The binder covered a surface of a bacterial PadR-like transcriptional regulator that ran from a partly hydrophobic helical patch, across a loop, to strands bearing two arginines. It was an antibody Fv, and residues are numbered sequentially along each chain, with the binder's marked heavy or light.

Target sequence: MTTARKDTDFLNGVPELLLLRLLARQPMHGYDLVQGIRLTTGGVLAFGEGSVYPVLHRLEAEGLVAGTREAVGGRTRVVYRIRPLGRKRLAAATSRWEQVAAAVAAALNGGGHAEPELG

Starting binder: VH: EVQLVQSGAEVKKPGSSVKVSCKASGGTSGINNISWVRQAPGQGLEWMGVIYPNFGVKNYAQKFQGRVTITADESTSTAYMELSSLRSEDTAVYYCARSLDIMGDLDSWGQGTLVTVSS VL: NFMLTQPHSVSESPGKTVTISCTRSSGSIGDDDIQWYQQRPGSAPTTVIYENKNRPSGVPDRFSGSIDSSSNSASLTISGLKTEDEADYYCQSSDKTKFQIVFGGGTKLTVL

Structure prediction before any mutation:
């Protein structure tokens, strides 16, 4: 039982969403994607390299992102870029996440009256 | 290859503030991952903070929390560091430096800006 | 945050080998990458080692970096020492959990 496995079990699908979101902002190499999730979520979400790289490789195999070797600052990196199909997947996944998050929040707020548009 | 060019030397009185600029040009561009590091005469390097404009995040060293403000203007590719409530011990050379990786090595440095605080 | 401790100074003759240590006060040296910078008088630092052992383009292969978990330290080794290697050397690491950069106190290398 590792932290990475626990995160994957609880947050299935979230690594893909966040990776596509980060890559929609700018191309990045894998190390920065791992750290970028931690940085942008204030440390609340931390997926290890063992969880992030398999997702990246799957996204690449599905044609959603592309990795290329680039020399940057005298150093060779595999830089990932989002592809048009990846942007389409991101839009759908974002919409789905918003729907699920609102539903869970409503369920947890039993006596509270948040009014997300359910649909 | 990115180049970082800083504003010129300044002489300040105790209690005042100083704002040092760092303009990025050349290379793959941008002011992403800019740290500020100072060095008092005859002393070691001291990290002050970092800004990640693309993520809307900045982090300061605890020692400078409350006195330092780091900002960036992406339209001019310029980062700024402002240090307030200056004291004589703030006399130092102030460097900006860029990393390609989040929390990676500082692979490109500005020329340094001498700030002298004297009465 | 953890601290990185370096000797204040080291000296050695041209052609010899010198090693500069960098000891981490808490946590494991292997938890976060170690960078090494060279700073000549009047100049900004430049990277000589990144990610524990990698040399940037243009850094001679006589510069090498290593990690030793038993002493919880990193080392910069300069072989075939040249008078041009006389400089201050800093190790640096990052606390990735707190997003803090930590520098060692610096080591003055004298080549006699």
């Amino acid at each position: 039982m590792t932290t990475a496995r626990k995160d994957t079990d609880f947050l299935n699908g979230v690594p893909e969403l966040l990776l596509l979101r980060l890559l929609a902002r700018q191309p990045m190499h894998g190390y920065d994607l791992v750290q970028g999730i931690r940085l942008t979520t204030g440390g609340v979400l931390a997926f290890g390299e063992g969880s992030v790289y398999p997702v990246l490789h799957r996204l690449e195999a599905e044609g959603l992102v592309a990795g290329t070797r680039e020399a940057v600052g005298g150093r060779t990196r595999v830089v990932y870029r989002i592809r048009p199909l990846g942007r389409k997947r991101l839009a759908a996944a974002t919409s789905r996440w918003e729907q699920v998050a609102a539903a869970v929040a409503a369920a947890l707020n039993g006596g509270g009256h948040a009014e997300p548009e359910l649909g | 290859e990115v180049q970082l060019v800083q504003s010129g030397a300044e002489v300040k009185k105790p209690g005042s503030s100083v704002k040092v600029s760092c303009k990025a040009s050349g290379g793959t561009s941008g002011i992403n991952n800019i740290s500020w590091v100072r060095q008092a005469p005859g002393q070691g390097l001291e990290w002050m903070g970092v800004i990640y404009p693309n993520f809307g995040v900045k982090n300061y060293a605890q020692k400078f929390q409350g006195r330092v403000t780091i900002t960036a203007d992406e339209s001019t590719s310029t980062a700024y560091m402002e240090l307030s409530s200056l004291r004589s011990e703030d006399t130092a050379v102030y460097y900006c430096a860029r990393s390609l990786d989040i929390m990676g090595d500082l692979d490109s440095w500005g020329q340094g800006t001498l700030v002298t605080v004297s009465s | 945050n953890f601290m990185l401790t370096q000797p204040h100074s080291v000296s050695e003759s041209p052609g010899k080998t010198v090693t500069i240590s960098c000891t981490r006060s808490s946590g494991s040296i292997g938890d976060d990458d170690i960078q090494w910078y060279q700073q000549r008088p009047g100049s900004a630092p430049t990277t000589v080692i990144y990610e524990n052992k990698n040399r940037p383009s243009g850094v001679p292969d006589r510069f090498s970096g290593s990690i030793d978990s038993s002493s919880n330290s990193a080392s910069l080794t300069i072989s075939g020492l040249k008078t041009e290697d006389e400089a201050d050397y800093y190790c640096q690491s990052s606390d990735k959990t707190k997003f803090q950069i930590v520098f060692g106190g610096g080591t003055k290398l004298t080549v006699l």

All structures were modeled rather than measured, so every effect on binding should be read as a prediction. Each mutant was built on and compared with the parent sequence, meaning the best design up to that point.

## Mutant 1

With heavy N32R + Y52F + V57T installed, the Fv was predicted to be a roughly equivalent binder. Heavy F52 lay against target L39 as the tyrosine had, suggesting that the hydroxyl was dispensable. The more polar heavy T57 only grazed L39, while heavy R32 gained a faint contact with target Q26. The starting design remained the parent sequence.

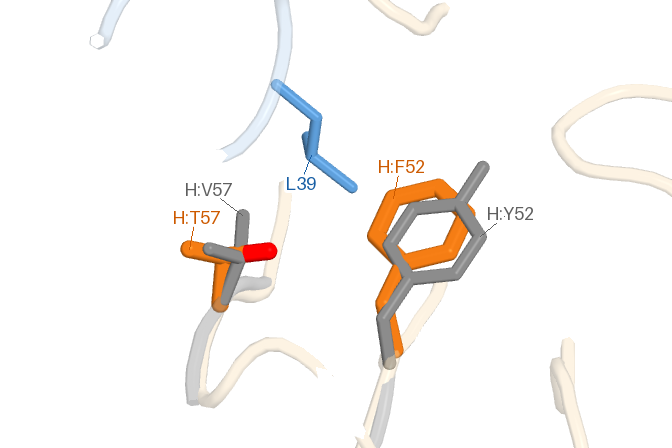
Heavy V57T + Y52F beside target L39, with old side chains in gray, new ones in orange and target residues in blue. These views use one predicted model apiece and draw its polar contacts as dashes; the description keeps to bonds found in a majority of the models.

## Mutant 2

With heavy Y52F + light S57V + light F99W, the modeled association with the target seemed to hold. Both aromatic swaps preserved their contacts, heavy F52 with target L39 and light W99 with target R38 and L39. Light V57 just brushed target G74. Backbone hydrogen bonds appeared from heavy L100 and I102 to target H29 and Y31, but brought no net benefit, and nothing was carried forward.

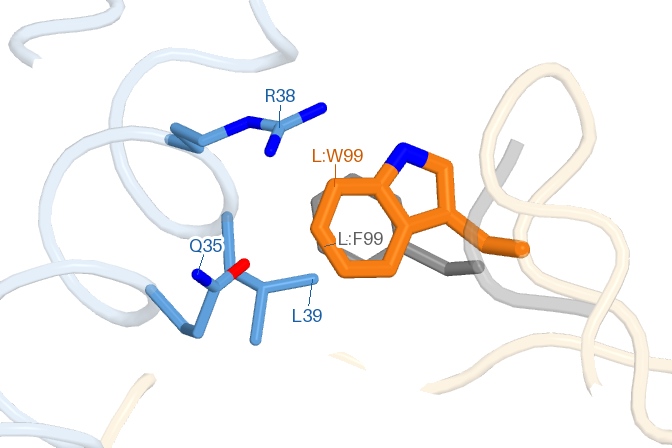
Light F99W beside target Q35, R38 and L39.

## Mutant 3

In the heavy L100M + I102V mutant, predicted binding was about as strong as in the parent sequence. Methionine covered target V72 as leucine had. The shorter heavy V102 stopped packing against target D32 but retained its backbone hydrogen bond there, along with contacts to target Q35 and L39. These conservative hydrophobic replacements were not kept.

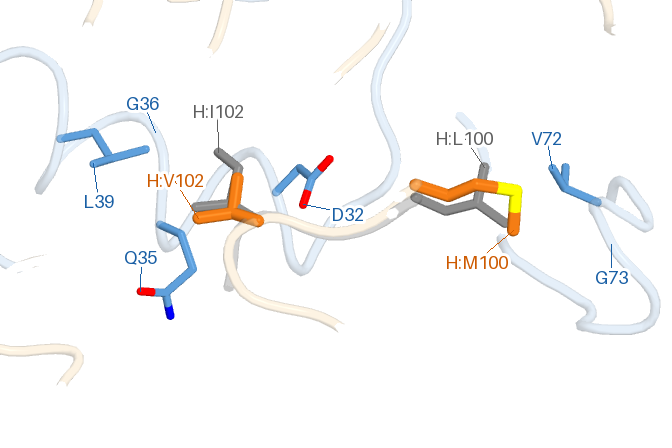
Heavy I102V + L100M near target D32, Q35, L39 and V72.

## Mutant 4

After light Y50D + K96Y, the computed affinity was lower. Light Y96 formed hydrogen bonds with target Y31 and R38, where lysine had made only glancing contact. However, light D50 lost the ring's packing against target R75, and the salt bridge from heavy D105 to R75 disappeared too. Those losses probably outweighed the gains, and the parent sequence stayed.

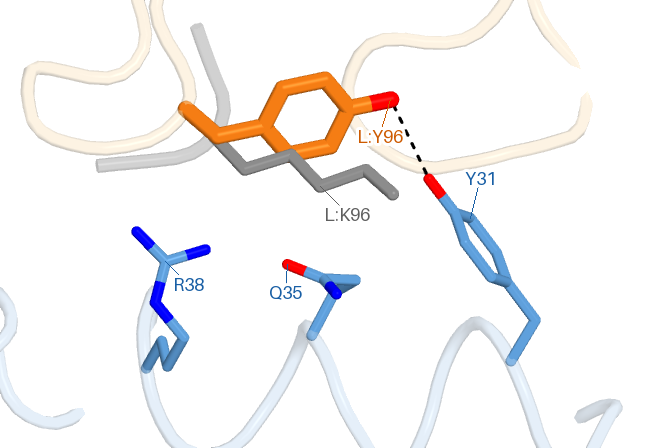
Light K96Y beside target Y31, Q35 and R38.

## Mutant 5

In the heavy F55S + light F99E mutant, the binder's predicted hold was weaker. Heavy F55 had nestled among target L22, M28, L39 and T40, and light F99 had rested on target R38 and L39. The mutant could not be placed reliably and was dropped. Trading two rings for polar groups plausibly removed hydrophobic cover from the helical patch.

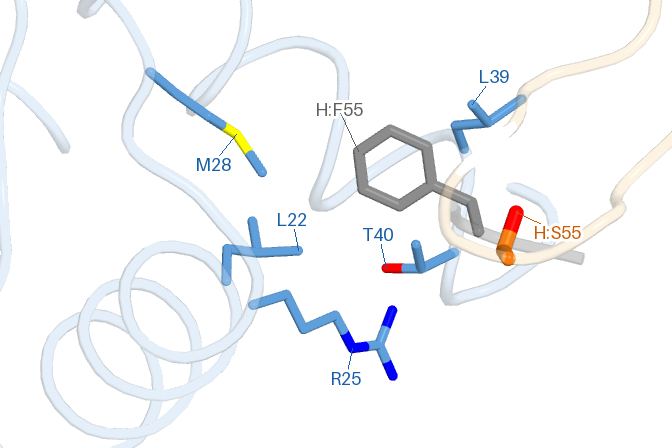
Heavy F55S, laid onto the parent's pose, near target L22, M28, L39 and T40.

## Mutant 6

With heavy Y52G + light Y50E installed, the Fv was predicted to be a far inferior binder. The tyrosines had touched target L39 and R75, respectively, but no trustworthy binding geometry emerged for this mutant, which was discarded. Glycine has no side chain to pack, and an acid intended by no constraint to face R75 need not form a salt bridge, so loss of either ring could have been responsible.

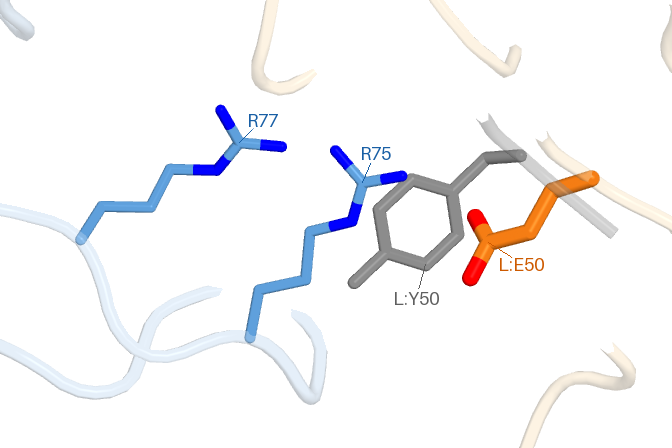
Light Y50E with target R75 and R77.

## Mutant 7

With heavy D105I + D107N, the modeled association seemed to deteriorate. Heavy D105 had formed a salt bridge with target R75, which heavy D107 had only skimmed. The new pose was uncertain, but removing two negative charges likely reduced attraction to the basic strands. Neither replacement was kept.

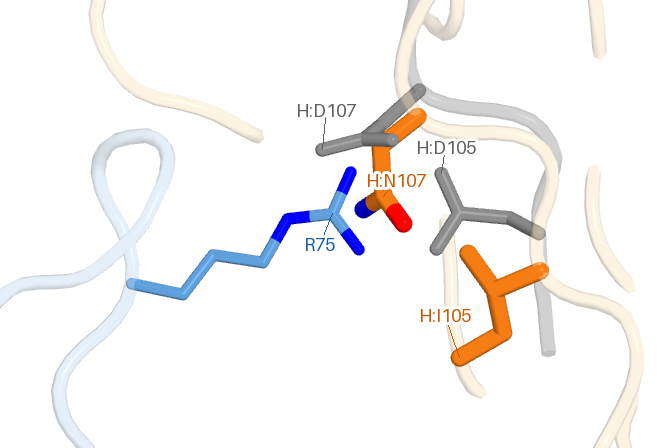
Heavy D105I + D107N, laid onto the parent's pose, beside target R75.

## Mutant 8

In the heavy N32R + L100Y mutant, predicted binding was far stronger than in the parent sequence. Where asparagine had made no lasting contact, heavy R32 reached along target Q26 and hydrogen-bonded to the backbone of target P27. Heavy Y100 stayed on target V72, perhaps fitting better with its broad ring, while heavy F55 exchanged target L39 for R25 and Q26. Arginine had brought no net gain in mutant 1, so its value may have depended on the accompanying replacements. This mutant became the parent sequence.

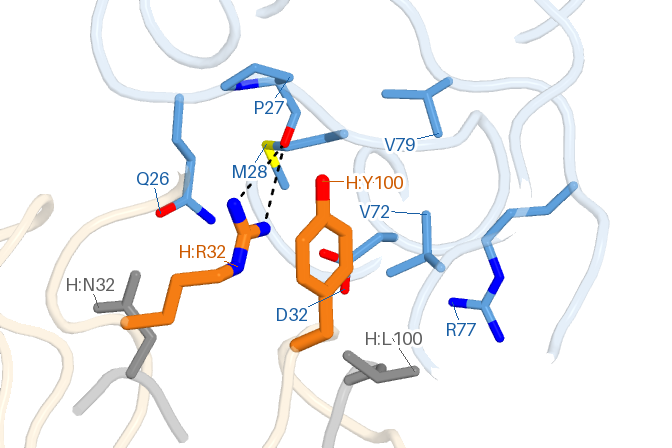
Heavy L100Y + N32R near target Q26, P27 and V72.

## Mutant 9

After heavy D107Y + light F99I, the expected affinity was much lower. Heavy Y107 settled against target V72 and G73, giving up a negative charge near target R75. Light I99 still met target L39 but no longer reached R38. Either loss might have outweighed the added packing, and the pair was rejected.

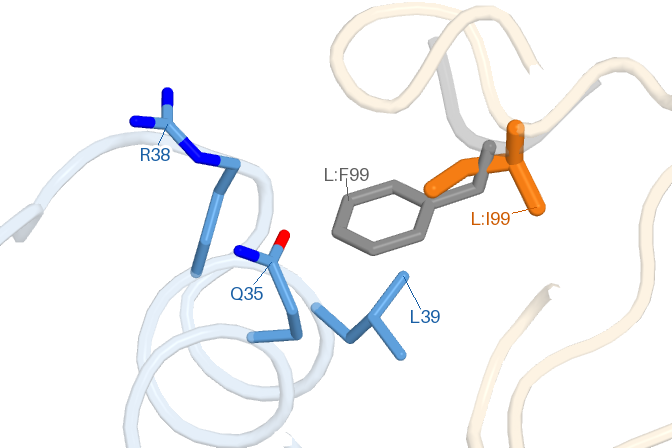
Light F99I beside target Q35, R38 and L39.

## Mutant 10

In the heavy R32G + M103L mutant, the computed hold on the target was far weaker. Glycine erased the arginine's contacts with target Q26 and P27, and heavy L103 lost the methionine's contact with target Q35. Releasing the target loop was a plausible cause, although the two effects were not separated. The parent sequence was retained.

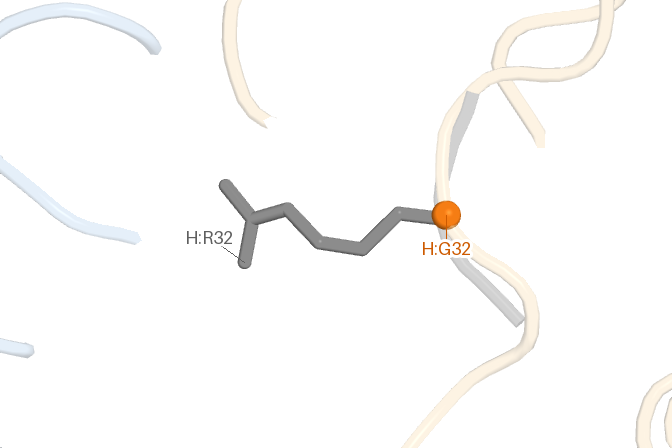
Heavy R32G, with the parent laid onto the mutant's pose and no target residue near enough to draw.

## Mutant 11

With heavy V57I + D107E installed, the Fv was predicted to be a superior binder. Each side chain grew by one carbon while keeping its character. Heavy I57 now touched target T40 as well as L39, and heavy E107 turned a marginal contact with target R75 into packing, joined there by light P56. The extra reach probably helped, and both replacements entered the parent sequence.

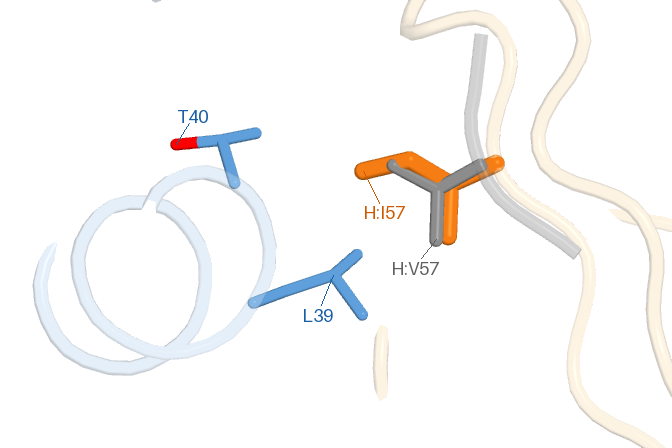
Heavy V57I beside target L39 and T40.

## Mutant 12

With heavy Y100L + M103L + E107D, the modeled association seemed to deteriorate sharply. Heavy L100 still met target V72, but heavy L103 and D107 only grazed target Q35 and R75, and light P56 lost its packing against R75. Shrinking heavy positions 100 and 107 partly undid both earlier improvements, which may explain the drop. The mutant was set aside.

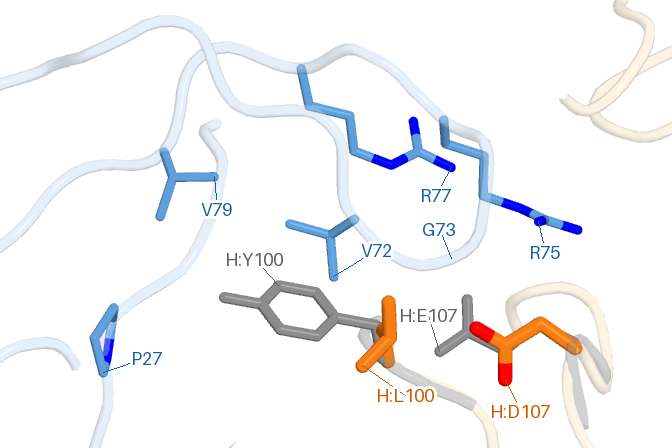
Heavy Y100L + E107D near target V72, G73 and R75.

## Mutant 13

In the heavy D101E + light Y50W mutant, predicted binding was far weaker than in the parent sequence. Local contacts did not explain this: heavy E101 kept the salt bridge to target R77 and added a hydrogen bond to target H29, while light W50 still lay against target R75. The bulkier residues may have shifted the fit, since heavy R32 lost its bond to target P27 and light P56 its contact with R75. Neither was adopted.

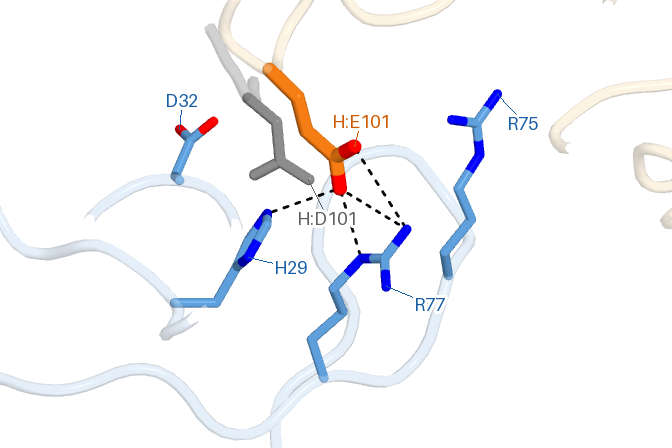
Heavy D101E among target H29, D32, R75 and R77.

## Mutant 14

After heavy M103L + heavy L106F + light T97E, the predicted affinity was higher. Heavy L103 packed against target Q35 as methionine had, suggesting that leucine alone did not account for mutants 10 and 12. Light E97 brought a complementary charge just within reach of target R38. Heavy F106, like the leucine before it, made no steady target contact but may have supported its own loop. The contacts left the source of the gain unclear, and all three were kept.

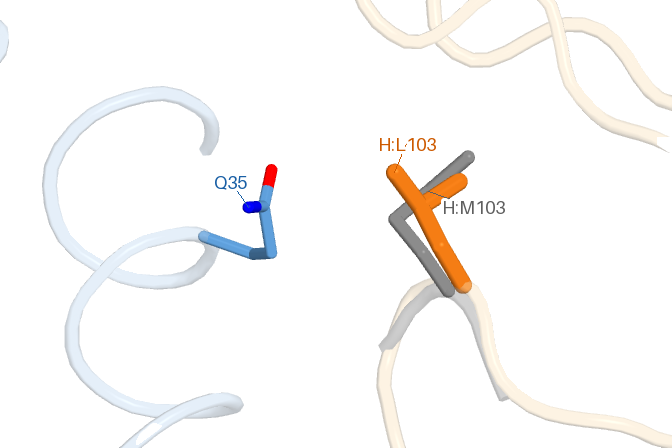
Heavy M103L beside target Q35.

## The resulting design

Mutant 14 was the best overall and was predicted to bind far better than the start. It carried heavy N32R + V57I + L100Y + M103L + L106F + D107E and light T97E.

Final binder: VH: EVQLVQSGAEVKKPGSSVKVSCKASGGTSGIRNISWVRQAPGQGLEWMGVIYPNFGIKNYAQKFQGRVTITADESTSTAYMELSSLRSEDTAVYYCARSYDILGDFESWGQGTLVTVSS VL: NFMLTQPHSVSESPGKTVTISCTRSSGSIGDDDIQWYQQRPGSAPTTVIYENKNRPSGVPDRFSGSIDSSSNSASLTISGLKTEDEADYYCQSSDKEKFQIVFGGGTKLTVL

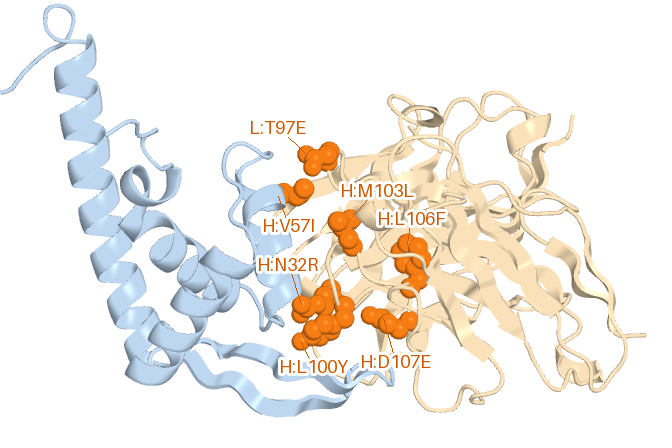
The whole final complex, with the target in pale blue, the binder in pale orange and side chains that differ from the start as orange spheres.

On the helical patch, the predictions favored hydrophobic cover: rings at heavy 52, heavy 55 and light 99, with aliphatic side chains at heavy 57, 102 and 103. They also favored arginine at heavy 32, reaching target Q26 and P27, together with tyrosine at heavy 100 over target V72.

Around target R75 and R77, the preferred arrangement combined the acids heavy D101, D105 and E107 and light E51 with the ring of light Y50. Although replacements were always tested in groups, the predictions argued against stripping interface rings, even for a complementary charge, against neutralizing the acids near R75 or truncating heavy R32, and against enlarging heavy D101 and light Y50 together.